The starting design is an 85-residue helical minibinder set against the CRISPR-associated endoribonuclease Cas2. Every structure and outcome here comes from a structure prediction model, and no binding has been measured.

Target sequence: MAQGRKRYLVAYDIRDSKRLRKVHKTMLGYGWSMQYSVFICDLDVMELIAMKTELAEIIHHAEDSIAMIDIGDPSQRGSGCFQFMGAAIPLPTSGPVIL

Starting binder sequence: MDKPPPFIQFFQTLEEIYENGGNDEKLDKKLMKRGKKIAKKLTKRYLRIIIAFLRVLEKYDVFEKQEKLIKKIRKELEKQYEKMN

Predicted complex (target, then binder):
């Protein structure tokens, strides 16, 4: 029995139909669907990493977006319970932010 | 600098409210404004996604002080969804 599992709510906007189908199939391996692009997943840290790794290999990081939130025990959520992948990350207007 | 898509802007505003602890009425008004903007600008597909997401947030009581606001926004989005083909 896996310990340390958290419940995640996942929503995604995938702009290509082939990628969308692959993401949906991947998500069926990790959780259950509330809507075609909205899932609930019960994951430990290793399963979360595996899911994020698989999704990162599928999505177009400039066009697609994924939002994830820990909807489990409030006492364990803390700050940073929202996570984003893909187009949610702003691109810098100049090179590396070294300053 | 490019703005995030409206889909992501909504979730980023939710994140801001969650991180603030729900005590900033300016953020509450911002979320309602972005919800209305999204309702007018997004496709029926995106509205389904956001509505389903909000229903789960309500079920799990993720936003204690903004529960009424989240429900109001969801109902506004559902109203717009029903008007679309």
């Amino acid at each position: 029995m896996a310990q340390g599992r958290k419940r995640y709510l996942v929503a995604y906007d995938i702009r290509d139909s082939k990628r969308l189908r692959k993401v949906h199939k991947t998500m069926l391996g990790y959780g259950w669907s509330m809507q075609y692009s909205v899932f609930i997943c019960d994951l430990d840290v290793m399963e979360l990493i595996a899911m994020k790794t698989e999704l990162a290999e599928i999505i177009h990081h400039a066009e697609d977006s994924i939002a994830m939130i820990d909807i489990g025990d409030p006492s364990q959520r803390g700050s940073g319970c929202f996570q984003f992948m893909g187009a949610a990350i702003p691109l810098p207007t100049s090179g590396p932010v070294i300053l | 600098m490019d703005k995030p898509p409206p889909f992501i802007q909504f979730f980023q505003t939710l994140e801001e409210i969650y991180e603030n602890g729900g005590n900033d009425e300016k953020l509450d008004k911002k979320l309602m404004k972005r919800g209305k903007k999204i309702a007018k600008k997004l496709t029926k597909r995106y509205l389904r996604i956001i509505i389903a997401f909000l229903r789960v947030l309500e079920k799990y009581d993720v936003f204690e002080k903004q529960e009424k606001l989240i429900k109001k926004i969801r109902k506004e989005l559902e109203k717009q969804y029903e008007k679309m083909n």

The binder lays helices 1 and 3 across the target's strands. On helix 1, F11 rests on target A67 and F84, while L14, E15 and Y18 gather around target F82. Helix 3 runs from R45 and Y46 at target D13, past the nonpolar surface around target L9, to Y60 at target R7. Residues belong to the binder unless marked as the target's.

## Candidate 1: F53T

F53, in the middle of helix 3, lies against target L9, A11 and I69. With threonine here, the candidate is far superior by the score and becomes the best design so far. T53 keeps only target L9, F11 gains target I69, and E19 loses its hydrogen bond to the backbone of target G80. The ring may have been too bulky to let the helices settle onto the sheet.

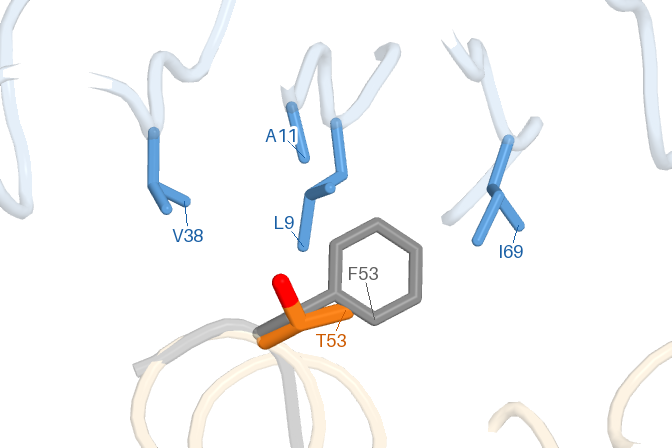
F53T, with the old side chain in gray, the new one in orange, and target L9, A11, V38 and I69 in blue. The close-ups each come from a single predicted structure, whose polar contacts are dashed; some don't hold up in repeat predictions, and the text doesn't count them.

## Candidate 2: Y18E

Glutamate replaces Y18 of helix 1, which covers target R77, C81 and F82. By the score this is far inferior to the best design so far. No reliable pose emerges, so new contacts cannot be read. A negative charge probably suits the nonpolar target C81 and F82 poorly.

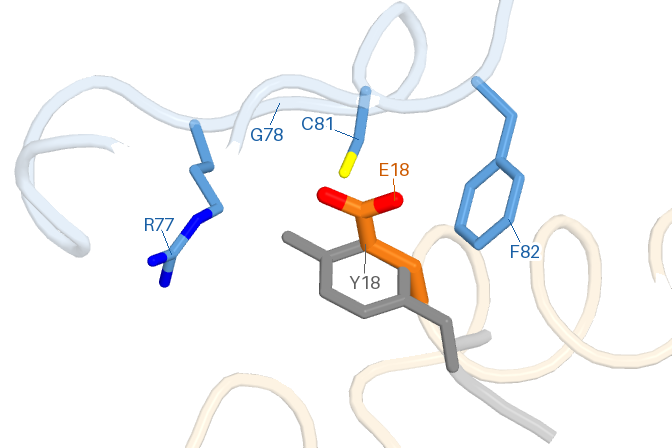
Y18E laid onto the earlier design's pose, beside target R77, G78, C81 and F82.

## Candidate 3: F11I

F11 on helix 1 spans target A11, A67, I69 and F84. Isoleucine makes the design far inferior by the score, and its placement is too uncertain to interpret. A shorter, branched side chain likely cannot cover this patch as the flat ring does.

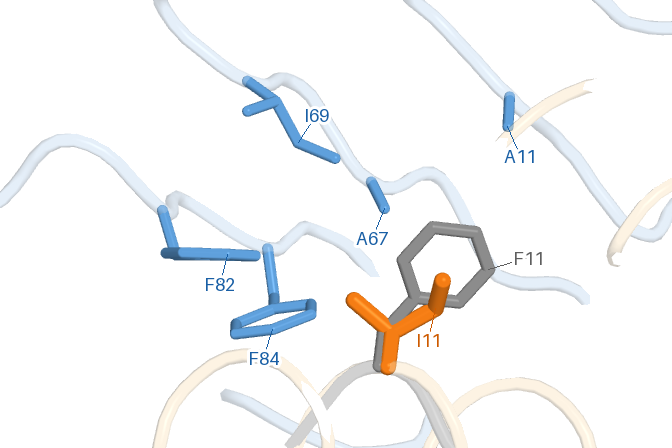
F11I among target A11, A67, I69, F82 and F84.

## Candidate 4: E15D

This edit shortens E15, which leans on target F82 from helix 1. The result is inferior by the score. D15 still meets target F82 and F63 joins it, but F7 loses target S65 and L57 loses target L9. Since the charge is unchanged, aspartate's shorter reach or weaker helix preference may be responsible.

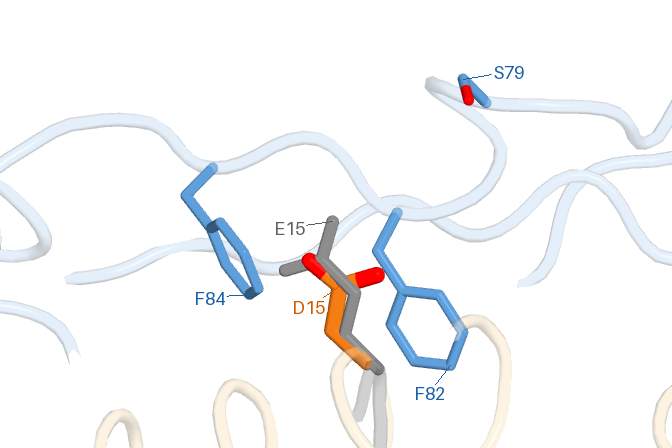
E15D near target S79, F82 and F84.

## Candidate 5: Y18L and Y60L

Two tyrosines become leucine. Y18 touches target R77, C81 and F82, while Y60 on helix 3 hydrogen-bonds to target R7 and lies against target R7, I40 and I71. The pair proves far inferior by the score.

L18 contacts target R77 and G78, and L60 only grazes target I40 and I71. The V62 backbone gains a hydrogen bond to target R77, while L57 leaves target I69. Losing the bond to target R7 is a plausible cost, though this candidate cannot separate the edits.

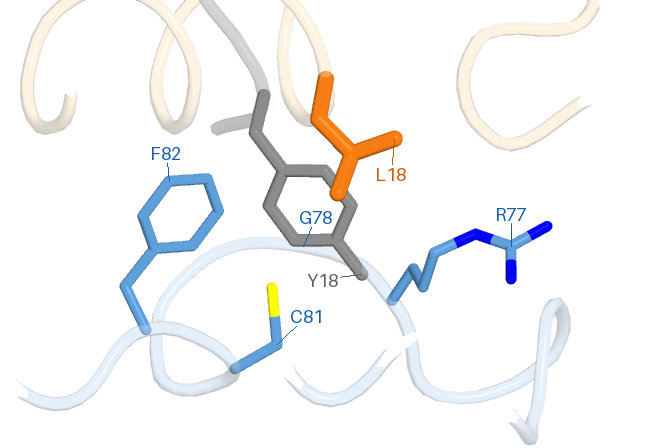
Y18L with target R77, G78, C81 and F82.

## Candidate 6: P4I

P4, in the loop before helix 1, sits on target A88. Isoleucine leaves the score about level and is not kept. I4 just brushes target A88 and P90, suggesting that this edge contributes little.

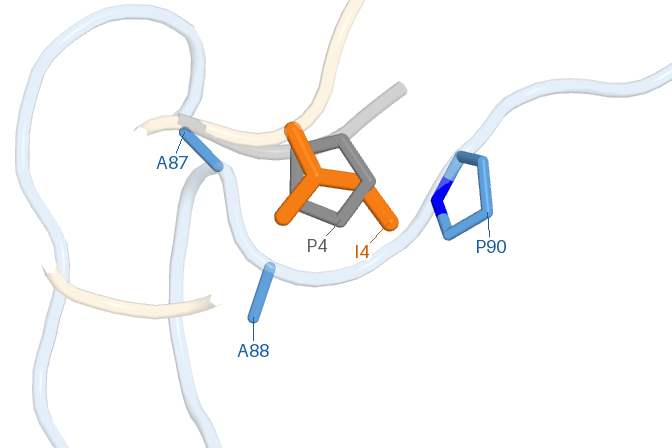
P4I beside target A87, A88 and P90.

## Candidate 7: Q12W

Tryptophan replaces Q12 of helix 1, a neighbor of target F84. The score is essentially unchanged, and Q12 stays. W12 reaches target F84, A88 and P90 and hydrogen-bonds to the backbone of target A88, while F7 loses target S65. The contacts do not explain why the wider coverage brings no benefit.

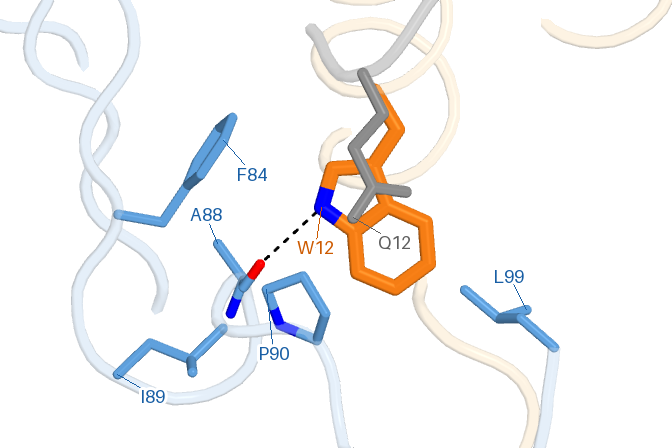
Q12W with target F84, A88, I89 and P90.

## Candidate 8: D2Q

D2, near the binder's N-terminus, makes faint contact with target P90 and T93. The glutamine candidate roughly ties with the best design so far and is set aside. Q2 has no lasting contact with the target, so the charge here seems unimportant.

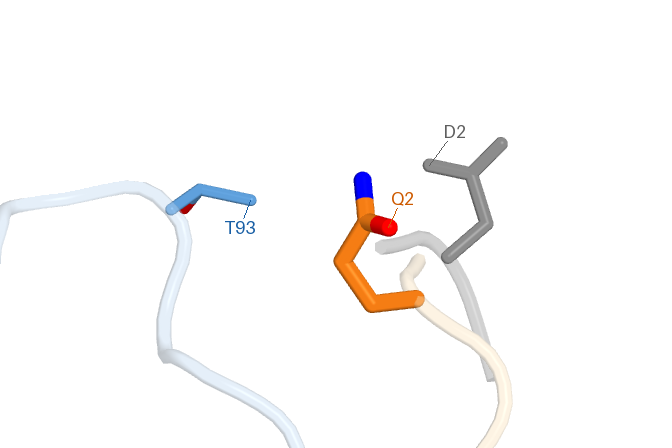
D2Q shown with target T93.

## Candidate 9: T53S and D61G

T53 rests on target L9, and D61, in the loop after helix 3, skims target R77. Together the edits are superior by the score, and both are carried forward.

S53 lightly touches target L9, A11 and V38, and G61 remains marginal at target R77. I8 gains target A67 and I49 gains target V38, although the losses include a hydrogen bond from Y46 to target R15. A smaller residue at 53 may allow a closer fit, or glycine may ease the turn out of the helix; neither edit can be credited alone.

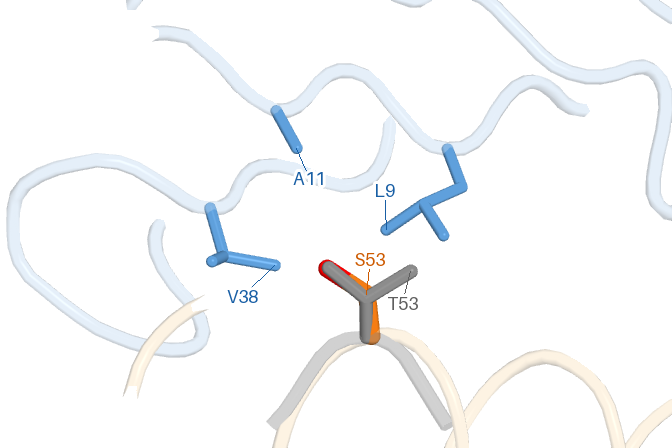
T53S facing target L9, A11 and V38.

## Candidate 10: V56Y and Y60V

On helix 3, V56 contacts target L9 and M34. Y60 lies on target R7 and I71, hydrogen-bonding to the former and, through its backbone, to target R77. The score rates this exchange far inferior.

Y56 spreads over target L9, M34, I40 and I71, while V60 keeps only target I71 and neither hydrogen bond. Crowding at 56, the missing tyrosine at 60, or both could account for the drop.

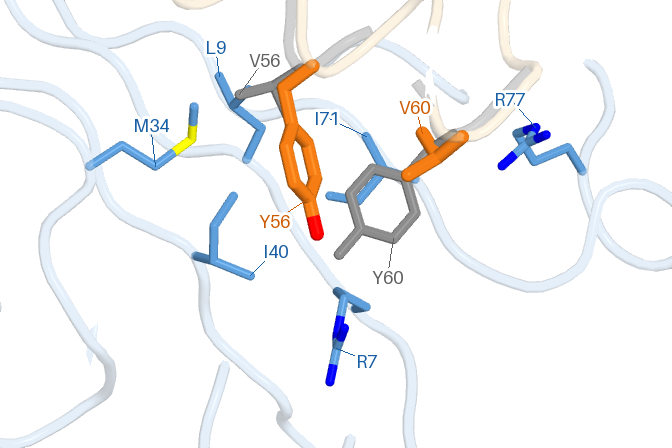
V56Y and Y60V with target R7, L9, M34, I40, I71 and R77.

## Candidate 11: Y46Q

Y46 on helix 3 presses against target D13 and hydrogen-bonds to it. Glutamine is superior by the score and joins the best design so far. Q46 preserves both interactions, R45 gains a salt bridge with target D13, and R48 bonds to the backbone of target Y36. F7 also recovers target S65, while I8 loses target A67. The slimmer amide may leave room for the neighboring arginines to reach their partners.

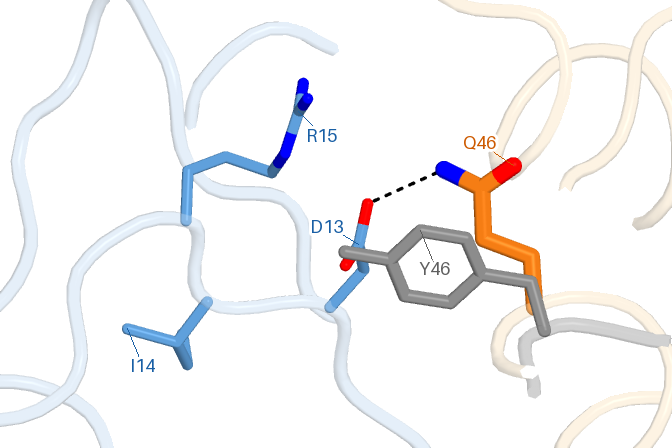
Y46Q next to target D13, I14 and R15.

## Candidate 12: R45K and A52V

Both edits fall on helix 3, where R45 pairs with target D13 and hydrogen-bonds to target S37, and A52 touches target Q35. The score hardly moves, and neither is kept.

K45 only brushes target D13, I14 and L20, and R48 loses its bonds to target Q35 and Y36. V52 meets target M34, Q35 and V38. Added nonpolar contact may offset the polar losses, or both may matter little.

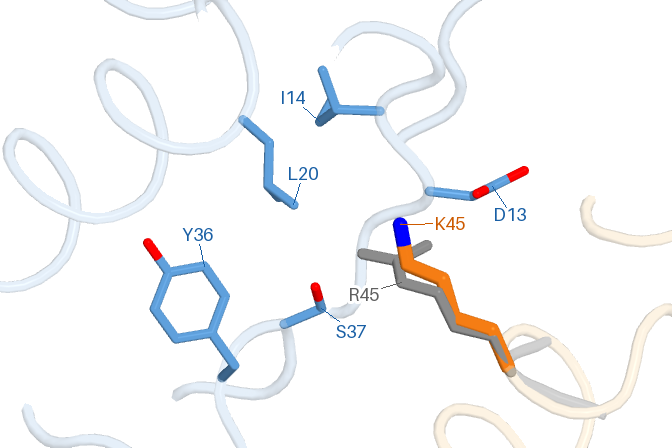
R45K among target D13, I14, L20, Y36 and S37.

## Candidate 13: P5S and I73F

P5, ahead of helix 1, lies on target A87, whereas I73 on helix 4 has no consistent target partner. This candidate is comparable by the score and is not adopted. S5 hydrogen-bonds to target S65, F73 stays out of the interface, and F11 loses target A11. The loop may simply trade one modest contact for another.

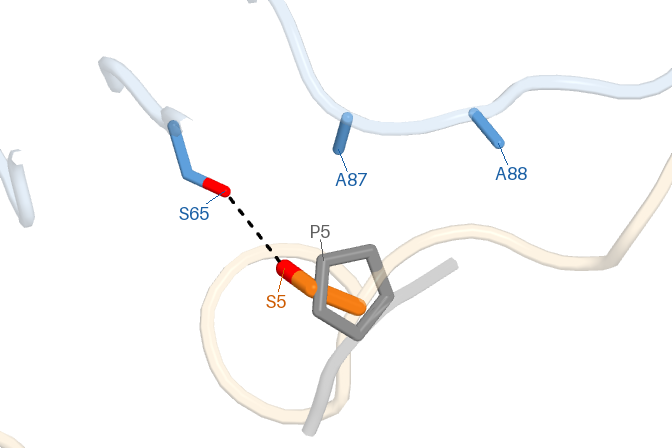
P5S near target S65, A87 and A88.

## Candidate 14: Y18L

Leucine alone now replaces Y18 over target R77, C81 and F82. The outcome is about even by the score, so Y18 remains. L18 contacts only target F82, which is apparently enough. This points to Y60L as the likelier liability in candidate 5, although the surrounding design has since changed.

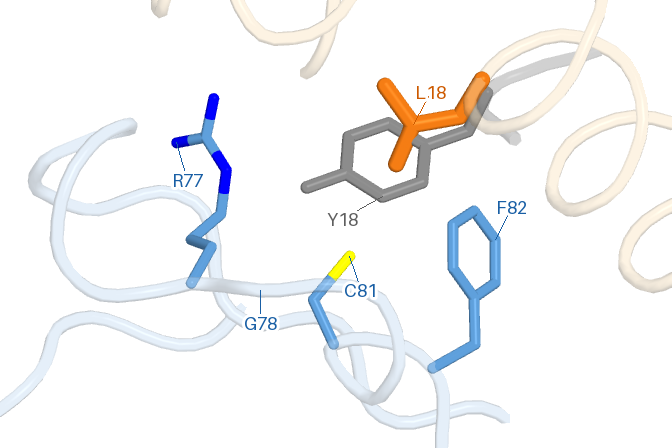
Y18L alongside target R77, G78, C81 and F82.

## Candidate 15: L14W and I49W

L14 on helix 1 meets target F82, and I49 on helix 3 meets target S37 and V38. With tryptophan at both, the design is far inferior by the score.

The rings keep those partners, and W49 adds target Q35. However, R45 loses its salt bridge with target D13, R48 its bond to target Y36, and F7 its contact with target S65. One or both rings probably push nearby side chains out of position.

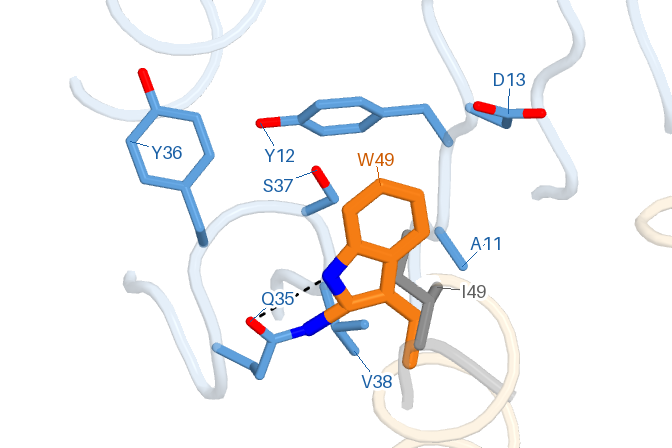
I49W with target D13, Q35, Y36, S37 and V38.

## Candidate 16: Y18H

Histidine takes the place of Y18 against target R77, C81 and F82. By the score there is little difference, and the edit is not retained. H18 holds target C81 and F82. As with leucine, covering target F82 seems to matter more than reaching target R77.

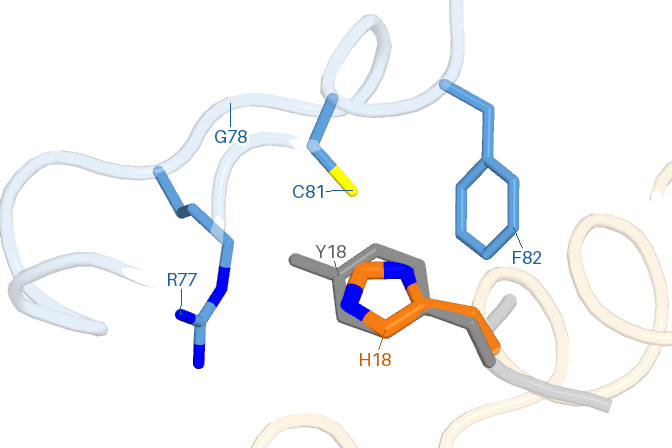
Y18H beside target R77, G78, C81 and F82.

## Candidate 17: F7L and Y60N

F7 on helix 1 lies across target Y12, D13 and S65, while Y60 bonds to target R7 and covers target I40 and I71. The combination comes out far inferior by the score.

L7 retains only target D13, N60 retains only target I71, and Q46 no longer presses on target D13. Both edits remove an aromatic surface, and asparagine is probably too short to reach target R7, but their shares of the loss are unknown.

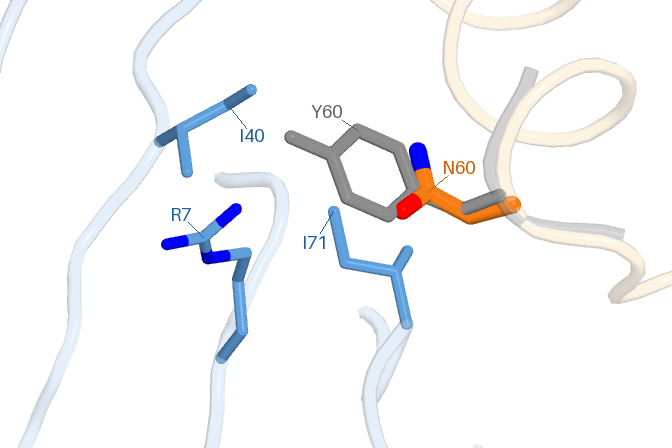
Y60N with target R7, I40 and I71.

## Candidate 18: P5S

Serine replaces P5, the loop residue on target A87, this time alone. The score is again about the same, and proline stays. S5 hydrogen-bonds to target S65 as in candidate 13, which supports an even trade and suggests that I73F has little effect.

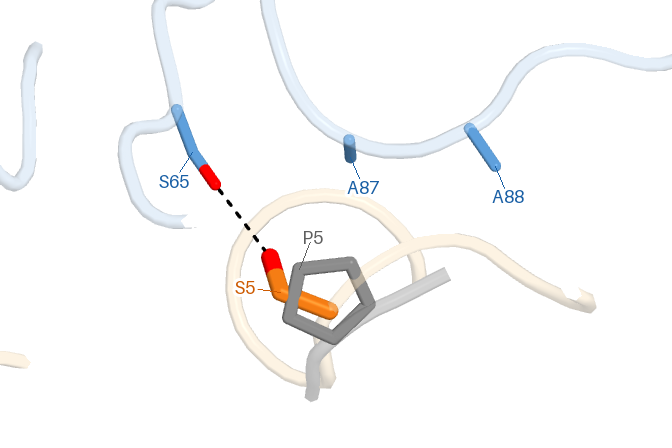
P5S shown with target S65, A87 and A88.

## Candidate 19: F7I and Y18A

Two helix 1 residues change: F7, on target Y12, D13 and S65, and Y18, on target R77, C81 and F82. The candidate is inferior by the score.

I7 keeps only target D13, and A18 makes no stable contact. The G61 backbone gains a hydrogen bond to target R77, but R48 loses its bond to target Y36 and Q46 sits less snugly on target D13. Reduced coverage at either end of helix 1 could explain the decline.

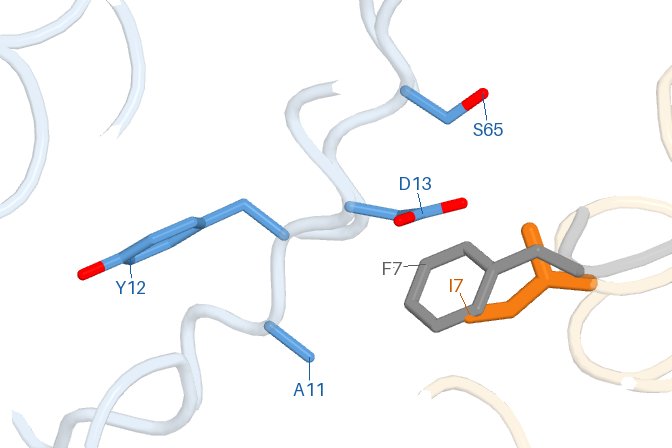
F7I near target A11, Y12, D13 and S65.

## The resulting design

The best design overall is candidate 11, which carries Y46Q, F53S (by way of threonine) and D61G. It is far superior to the start by the score, and its interface is predicted with confidence.

Final binder sequence: MDKPPPFIQFFQTLEEIYENGGNDEKLDKKLMKRGKKIAKKLTKRQLRIIIASLRVLEKYGVFEKQEKLIKKIRKELEKQYEKMN

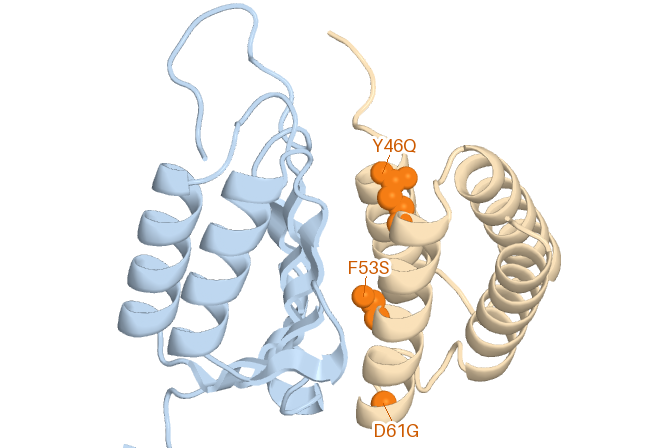
The whole final complex, with the target in pale blue, the binder in pale orange and the side chains that differ from the start as orange spheres.

The predictions favor a binder whose helices fit closely over the target's nonpolar sheet. Position 53 does best when small, with V56 and L57 beside it covering target L9. Position 11 prefers phenylalanine across target A11, A67, I69 and F84. Tyrosine appears to suit position 60, where it both covers nonpolar surface and bonds to target R7. Every candidate replacing it is far inferior, though each also carries another edit.

Around target F82, the predictions accept tyrosine, leucine or histidine at 18 and prefer glutamate to aspartate at 15. At target D13 they favor glutamine over tyrosine at 46, a slimmer hydrogen-bonding residue flanked by R45 and R48. The edits tried at 2, 4, 5 and 12 make little difference.

For predicted binding, the things to avoid are a large ring at 53, a negative charge at 18 and isoleucine in place of the ring at 11. Paired edits also caution, less directly, against added bulk at 14, 49 or 56 and against giving up the aromatic residues at 7 and 60.